User: The target is N-(5'-phosphoribosyl)anthranilate isomerase from Saprospirales.

Target sequence: MLKTKVKASSVTNLTDARYFAAWEIEWLGFNFDAGSGAYIQPQAMQAIKEWVDGVKIIGEFGLQPPEEILSAADLLELDGVQLGQFSGLDTLKALHDNEAPILLEVVVEEAGRLKEATAGWPAMAPYVEAFLLNFDKNGIGWDSLTGPPLEYLQGLCRDYPILISLDFNAETLEEALDILQPYGINVRGGAEEKVGFKSFDELDELFEALETFD

Starting nanobody, numbered sequentially along the chain: DVQLVESGGGLVHPGGSLRLSCAASGRTDDTETMGWFRQAPGKDREFVAAILLILELTYYADSVQGRFTISRDNDKNSVYLQMNSLKPEDTAVYYCAAQESLLGVDREENYDYWGRGTQVTVSS

Expert: All structures and binding effects here are computed predictions, not measurements.

User: Tighter or looser binding after the binder mutations Ile54→Leu and Tyr59→Lys?

Expert: Much looser, as predicted. In CDR2, Ile54 rests against the target's Leu14 and Trp51, and Tyr59 against its Gln41. The variant has no reliable docking position. Trading a flat ring for a flexible, charged chain may hurt, but the two effects can't be separated.

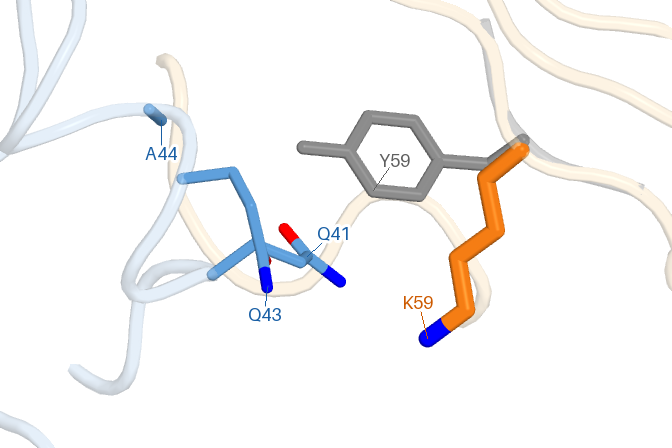
Tyr59→Lys overlaid on the starting pose near target Gln41, Gln43 and Ala44, with the old side chain gray, the new one orange and target residues blue. Throughout, dashed lines are the polar contacts of just the one model drawn; a bond that most other predictions lack is treated as absent in the text.

User: Predict the direction in which Leu52→Ile and Ser101→Leu shift affinity.

Expert: Downward; predicted affinity drops sharply. Leu52 meets the target's helical Ala44, while Ser101 in CDR3 lies against target Thr12. Earlier branching at 52 or extra bulk at 101 could crowd these sites, though no dependable pose emerges to check.

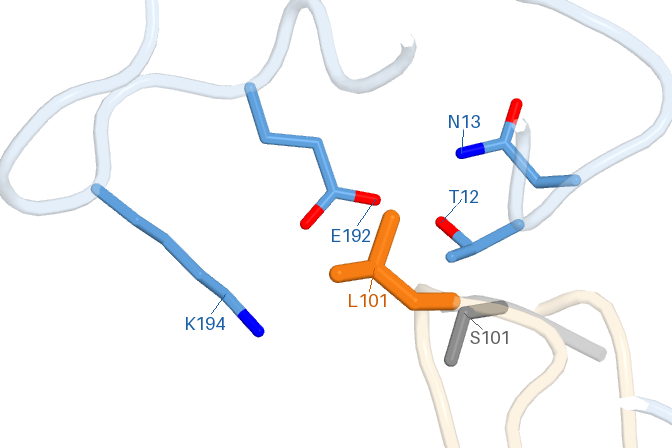
Ser101→Leu overlaid on the starting pose near target Thr12, Asn13, Glu192 and Lys194.

User: Is Glu32→Trp with Leu57→Tyr an upgrade?

Expert: No, a large predicted downgrade, with the binder's placement uncertain. Glu32 in CDR1 hydrogen-bonds to the target's Thr15 and Leu14 backbone, an acceptor role tryptophan's side chain can't fill. Tyrosine also adds bulk where Leu57 touches target Gln43. Either could be responsible.

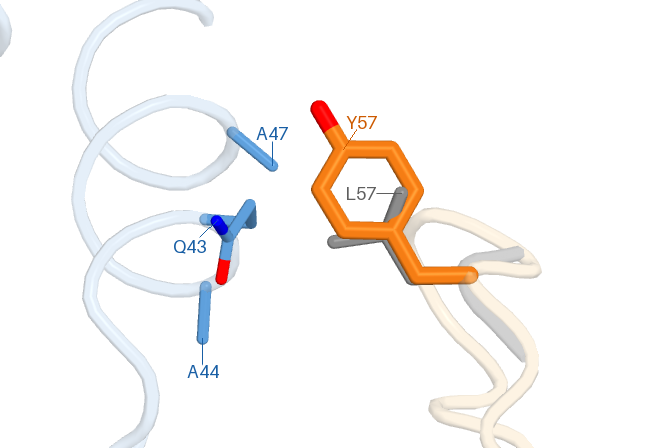
Leu57→Tyr overlaid on the starting pose near target Gln43, Ala44 and Ala47.

User: If we make Tyr59→Phe and Leu102→Phe, do we lose affinity?

Expert: No, we are predicted to gain a lot, and this becomes the working design. Phe59 touches target Gln43 as well as Gln41. Phe102 keeps leucine's backbone hydrogen bond to target Thr12 and its contacts with Asn13 and Ile48, and adds packing with Thr12, Leu14 and Ala44. The ring plausibly fills this partly hydrophobic site better, though the mutations share the credit.

The binder's Val105 backbone and Asp106 also gain hydrogen bonds to target Gln41. Meanwhile, Glu32 loses its bond to target Leu14, and Ile54 leaves Leu14 and Trp51.

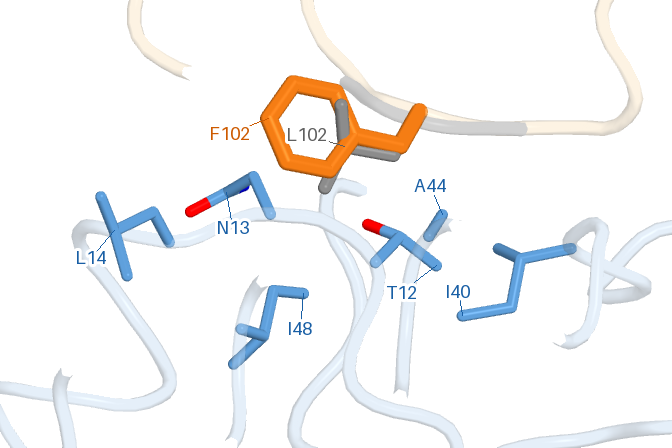
Leu102→Phe among target Thr12, Asn13, Leu14, Ile40, Ala44 and Ile48.

User: Tighter or looser after Phe59→Gly and Val105→Ile?

Expert: Far looser in the prediction, with no settled pose. Glycine removes the ring lying against target Gln41 and Gln43. Val105 bonds to Gln41 through its backbone, which isoleucine retains, so the missing ring is the likelier culprit.

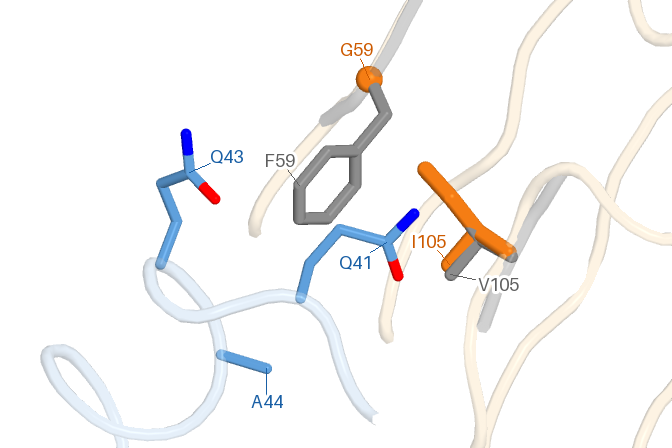
Val105→Ile and Phe59→Gly overlaid on the working design's pose near target Gln41, Gln43 and Ala44.

User: Which way do Leu57→Phe and Asp106→Asn shift affinity?

Expert: Steeply downward, the prediction says, and the docking is unreliable. A ring again replaces the leucine beside target Gln43. Asparagine could still hydrogen-bond to target Gln41, but as a weaker acceptor than aspartate. Neither mutation is isolated.

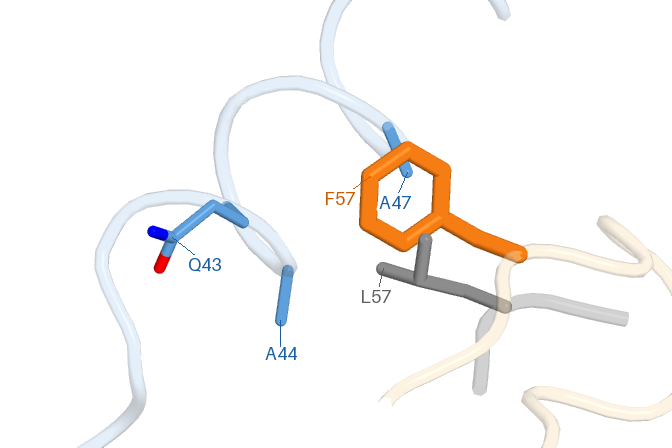
Leu57→Phe near target Gln43, Ala44 and Ala47.

User: Is Leu103→Val with Arg107→Leu an upgrade?

Expert: No, it is modelled as a major downgrade, without a trustworthy pose. Valine shortens the side chain touching target Thr12 and Ala38. Arg107 hydrogen-bonds to the target's loop backbone at Ala34 and Ser36 and leans on Tyr39. Leucine's side chain can't donate those bonds, which may explain part of the loss.

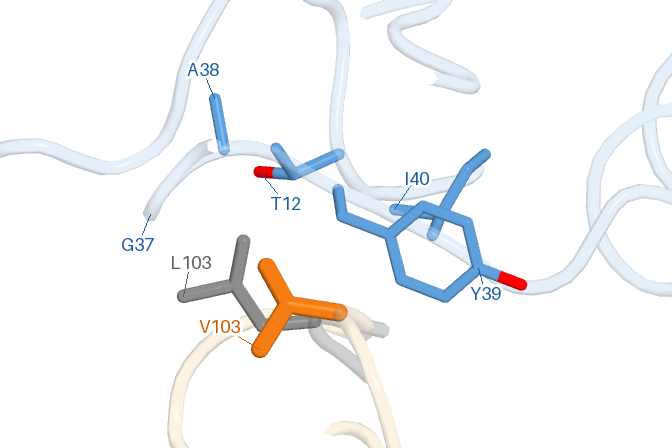
Leu103→Val overlaid on the working design's pose near target Thr12, Gly37, Ala38, Tyr39 and Ile40.

User: Do we lose affinity with Glu100→Asp and Ser101→His?

Expert: Yes, predicted affinity falls heavily, and the binder's position becomes doubtful. Glu100 only grazes target Asn13, and Ser101 brushes Thr12 and Asn13, so lost contacts explain little. Histidine, like leucine earlier, may be too big at 101.

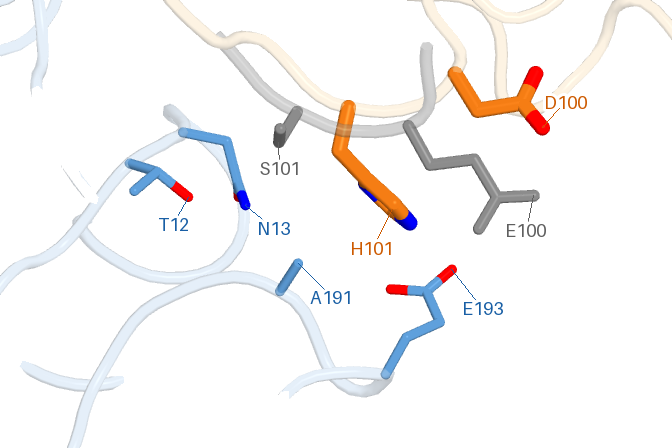
Ser101→His and Glu100→Asp near target Thr12, Asn13, Ala191 and Glu193.

User: Tighter or looser after Leu103→Pro and Gly104→Tyr?

Expert: Much looser by prediction, with no convincing pose. Gly104 makes a backbone-to-backbone hydrogen bond with target Tyr39. Proline restricts the neighboring backbone and tyrosine adds bulk where there was no side chain, so either might distort this stretch of CDR3.

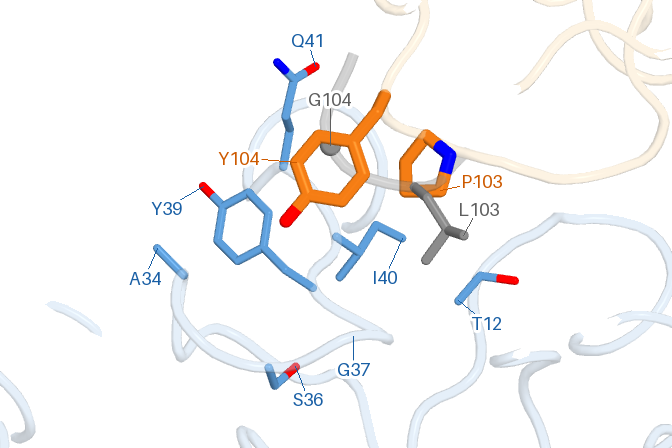
Leu103→Pro and Gly104→Tyr near target Thr12, Ala34, Ser36, Gly37, Tyr39, Ile40 and Gln41.

User: Predict the direction for Phe102→Ala with Gly104→Arg.

Expert: Downward; affinity likely drops a long way, and the complex can't be placed reliably. Alanine strips away the ring touching target Leu14, Ala44 and Ile48. Arginine may also obstruct Gly104's close approach to target Tyr39.

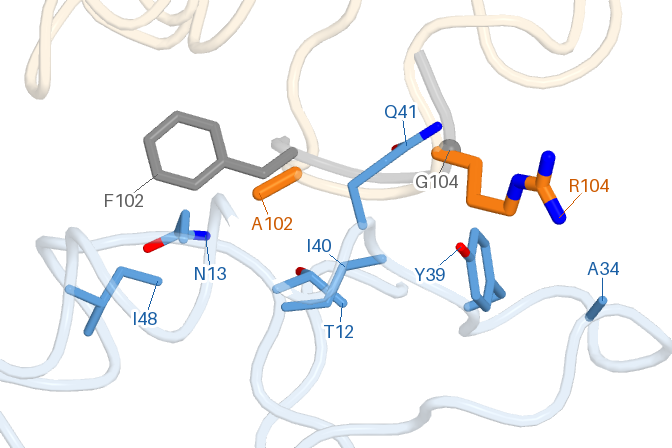
Phe102→Ala and Gly104→Arg overlaid on the working design's pose near target Thr12, Asn13, Ala34, Tyr39, Ile40, Gln41 and Ile48.

User: Is Leu55→Val with Phe102→Leu an upgrade?

Expert: No, a clear predicted downgrade. Val55 keeps leucine's contact with target Ala47 and adds Trp51. Leu102 keeps the backbone bond to target Thr12 but gives up packing with Thr12, Leu14 and Ala44. Asp106 also loses its bond to target Gln41, and Arg107 its packing with Ala34. This fits a preference for a ring at 102, though Val55 may contribute.

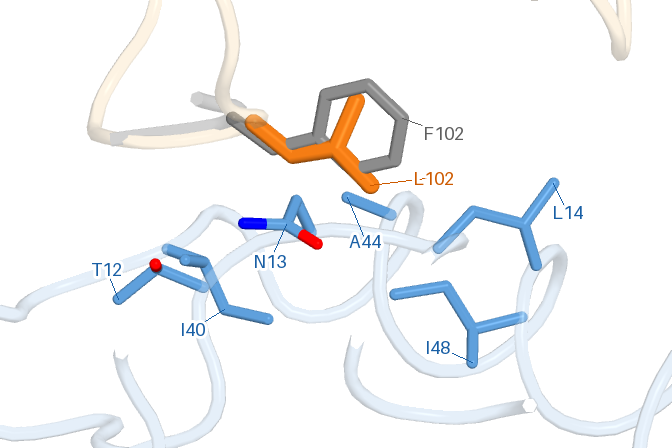
Phe102→Leu among target Thr12, Asn13, Leu14, Ile40, Ala44 and Ile48.

User: If we make Leu55→Arg and Phe102→Tyr, do we lose affinity?

Expert: Yes, the predicted fall is large, and no credible pose remains. Arginine brings a charge to the nonpolar contact with target Ala47, while tyrosine adds a hydroxyl to the ring near target Leu14 and Ile48. This variant alone can't say which matters.

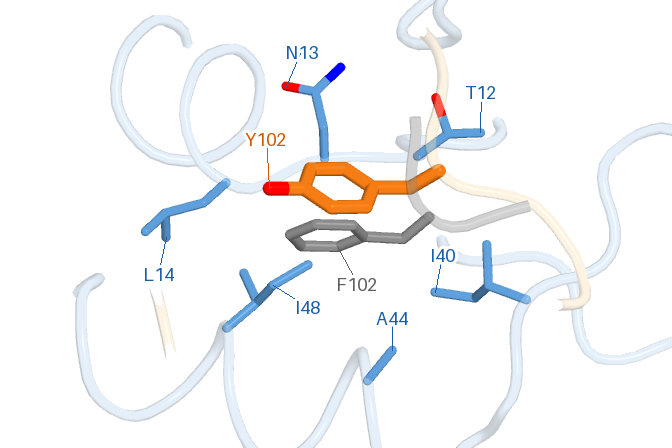
Phe102→Tyr overlaid on the working design's pose near target Thr12, Asn13, Leu14, Ile40, Ala44 and Ile48.

User: Tighter or looser after Leu52→Phe and Phe102→Leu?

Expert: Far looser, as modelled. Phe52 still touches only target Ala44, and Leu102 loses packing with target Thr12 and Leu14. Glu32 regains its bond to target Leu14, and Ile54 and Leu55 meet Trp51, but Val105 and Asp106 both lose their bonds to Gln41. The CDR3 contacts seem to matter more than those recovered.

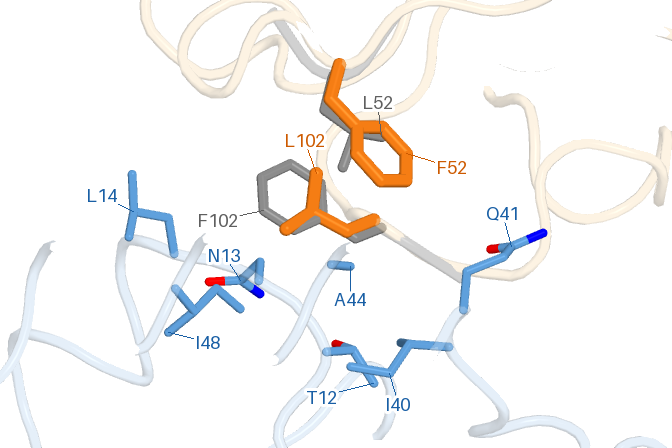
Phe102→Leu and Leu52→Phe near target Thr12, Asn13, Leu14, Ile40, Gln41, Ala44 and Ile48.

User: Which way do Phe102→Tyr and Leu103→Phe shift affinity?

Expert: Upward; predicted affinity clearly rises, making this the working design. Tyr102 keeps the backbone bond to target Thr12 and contacts with Asn13, Leu14 and Ile48, trading packing with Thr12 and Ala44 for Ile40. Phe103 meets target Thr12 and Ala38 as leucine did, perhaps with a broader face.

Elsewhere, Leu55 reaches target Leu14, Glu100's backbone bonds to Asn13, and Asp112 forms a salt bridge with Lys194. Neither mutation earns sole credit, but tyrosine can evidently fit at 102, which casts suspicion on Arg55 in the earlier pairing.

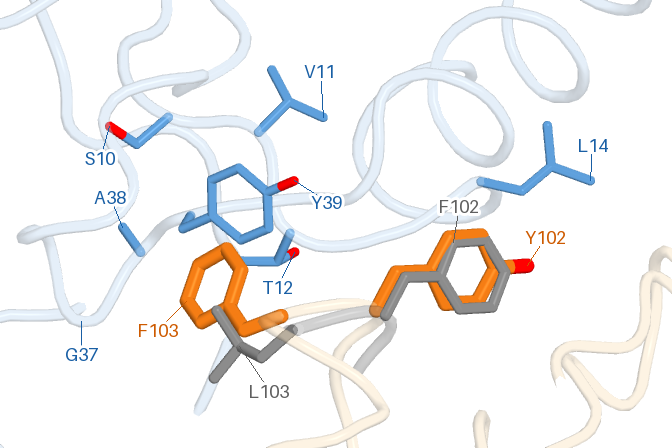
Phe102→Tyr and Leu103→Phe near target Ser10, Val11, Thr12, Leu14, Gly37, Ala38 and Tyr39.

User: Is Leu52→Asp with Asn110→Asp an upgrade?

Expert: No, a severe predicted downgrade, with the docking unresolved. Asp52 would put a charge against the methyl group of target Ala44. Asn110 only skims target Gly37, so position 52 is the more plausible cause.

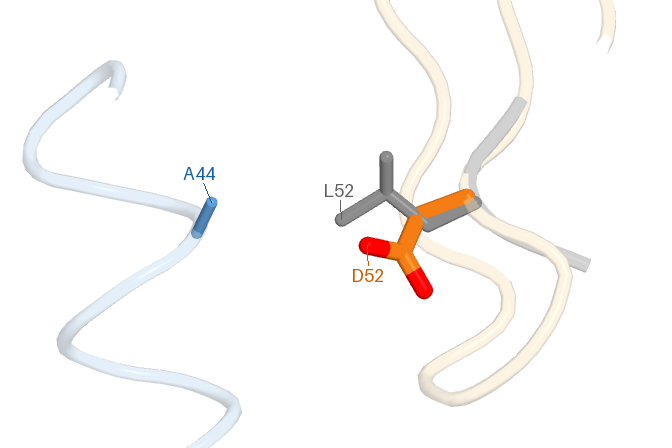
Leu52→Asp overlaid on the working design's pose beside target Ala44.

User: Which design comes out best overall?

Expert: The one carrying Tyr59→Phe, Leu102→Tyr and Leu103→Phe. It is predicted to bind far better than the start, with moderate confidence in its interface.

Final sequence: DVQLVESGGGLVHPGGSLRLSCAASGRTDDTETMGWFRQAPGKDREFVAAILLILELTFYADSVQGRFTISRDNDKNSVYLQMNSLKPEDTAVYYCAAQESYFGVDREENYDYWGRGTQVTVSS

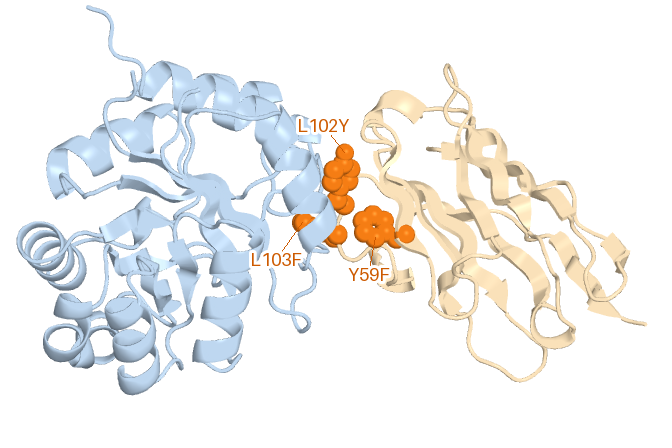
The final complex, with the target pale blue, the binder pale orange and side chains that differ from the start as orange spheres.

User: What does this target want from a binder?

Expert: The predictions favor an aromatic ring at binder position 102, against target Leu14 and Ile48, with Phe103 beside target Thr12 and Ala38. CDR3 also supplies backbone hydrogen bonds from positions 100, 102, 104 and 105 to target Asn13, Thr12, Tyr39 and Gln41, respectively.

Around that core, they favor Phe59 against target Gln41 and Gln43, and leucines at 52, 55 and 57 along the target's helix. Polar side chains have specific target partners: Glu32 with Thr15, Asp106 with Gln41, Arg107 with the Ala34 and Ser36 backbone, and Asp112 with Lys194. Binder Glu100 sits near target Glu192, a possible repulsion.

They disfavor charge at 52 or 55, rings at 52 or 57, bulk at 101 or 104, proline at 103, and shrinking 59, 102 or 103. Since every variant pairs two mutations, these position-by-position preferences remain inferences.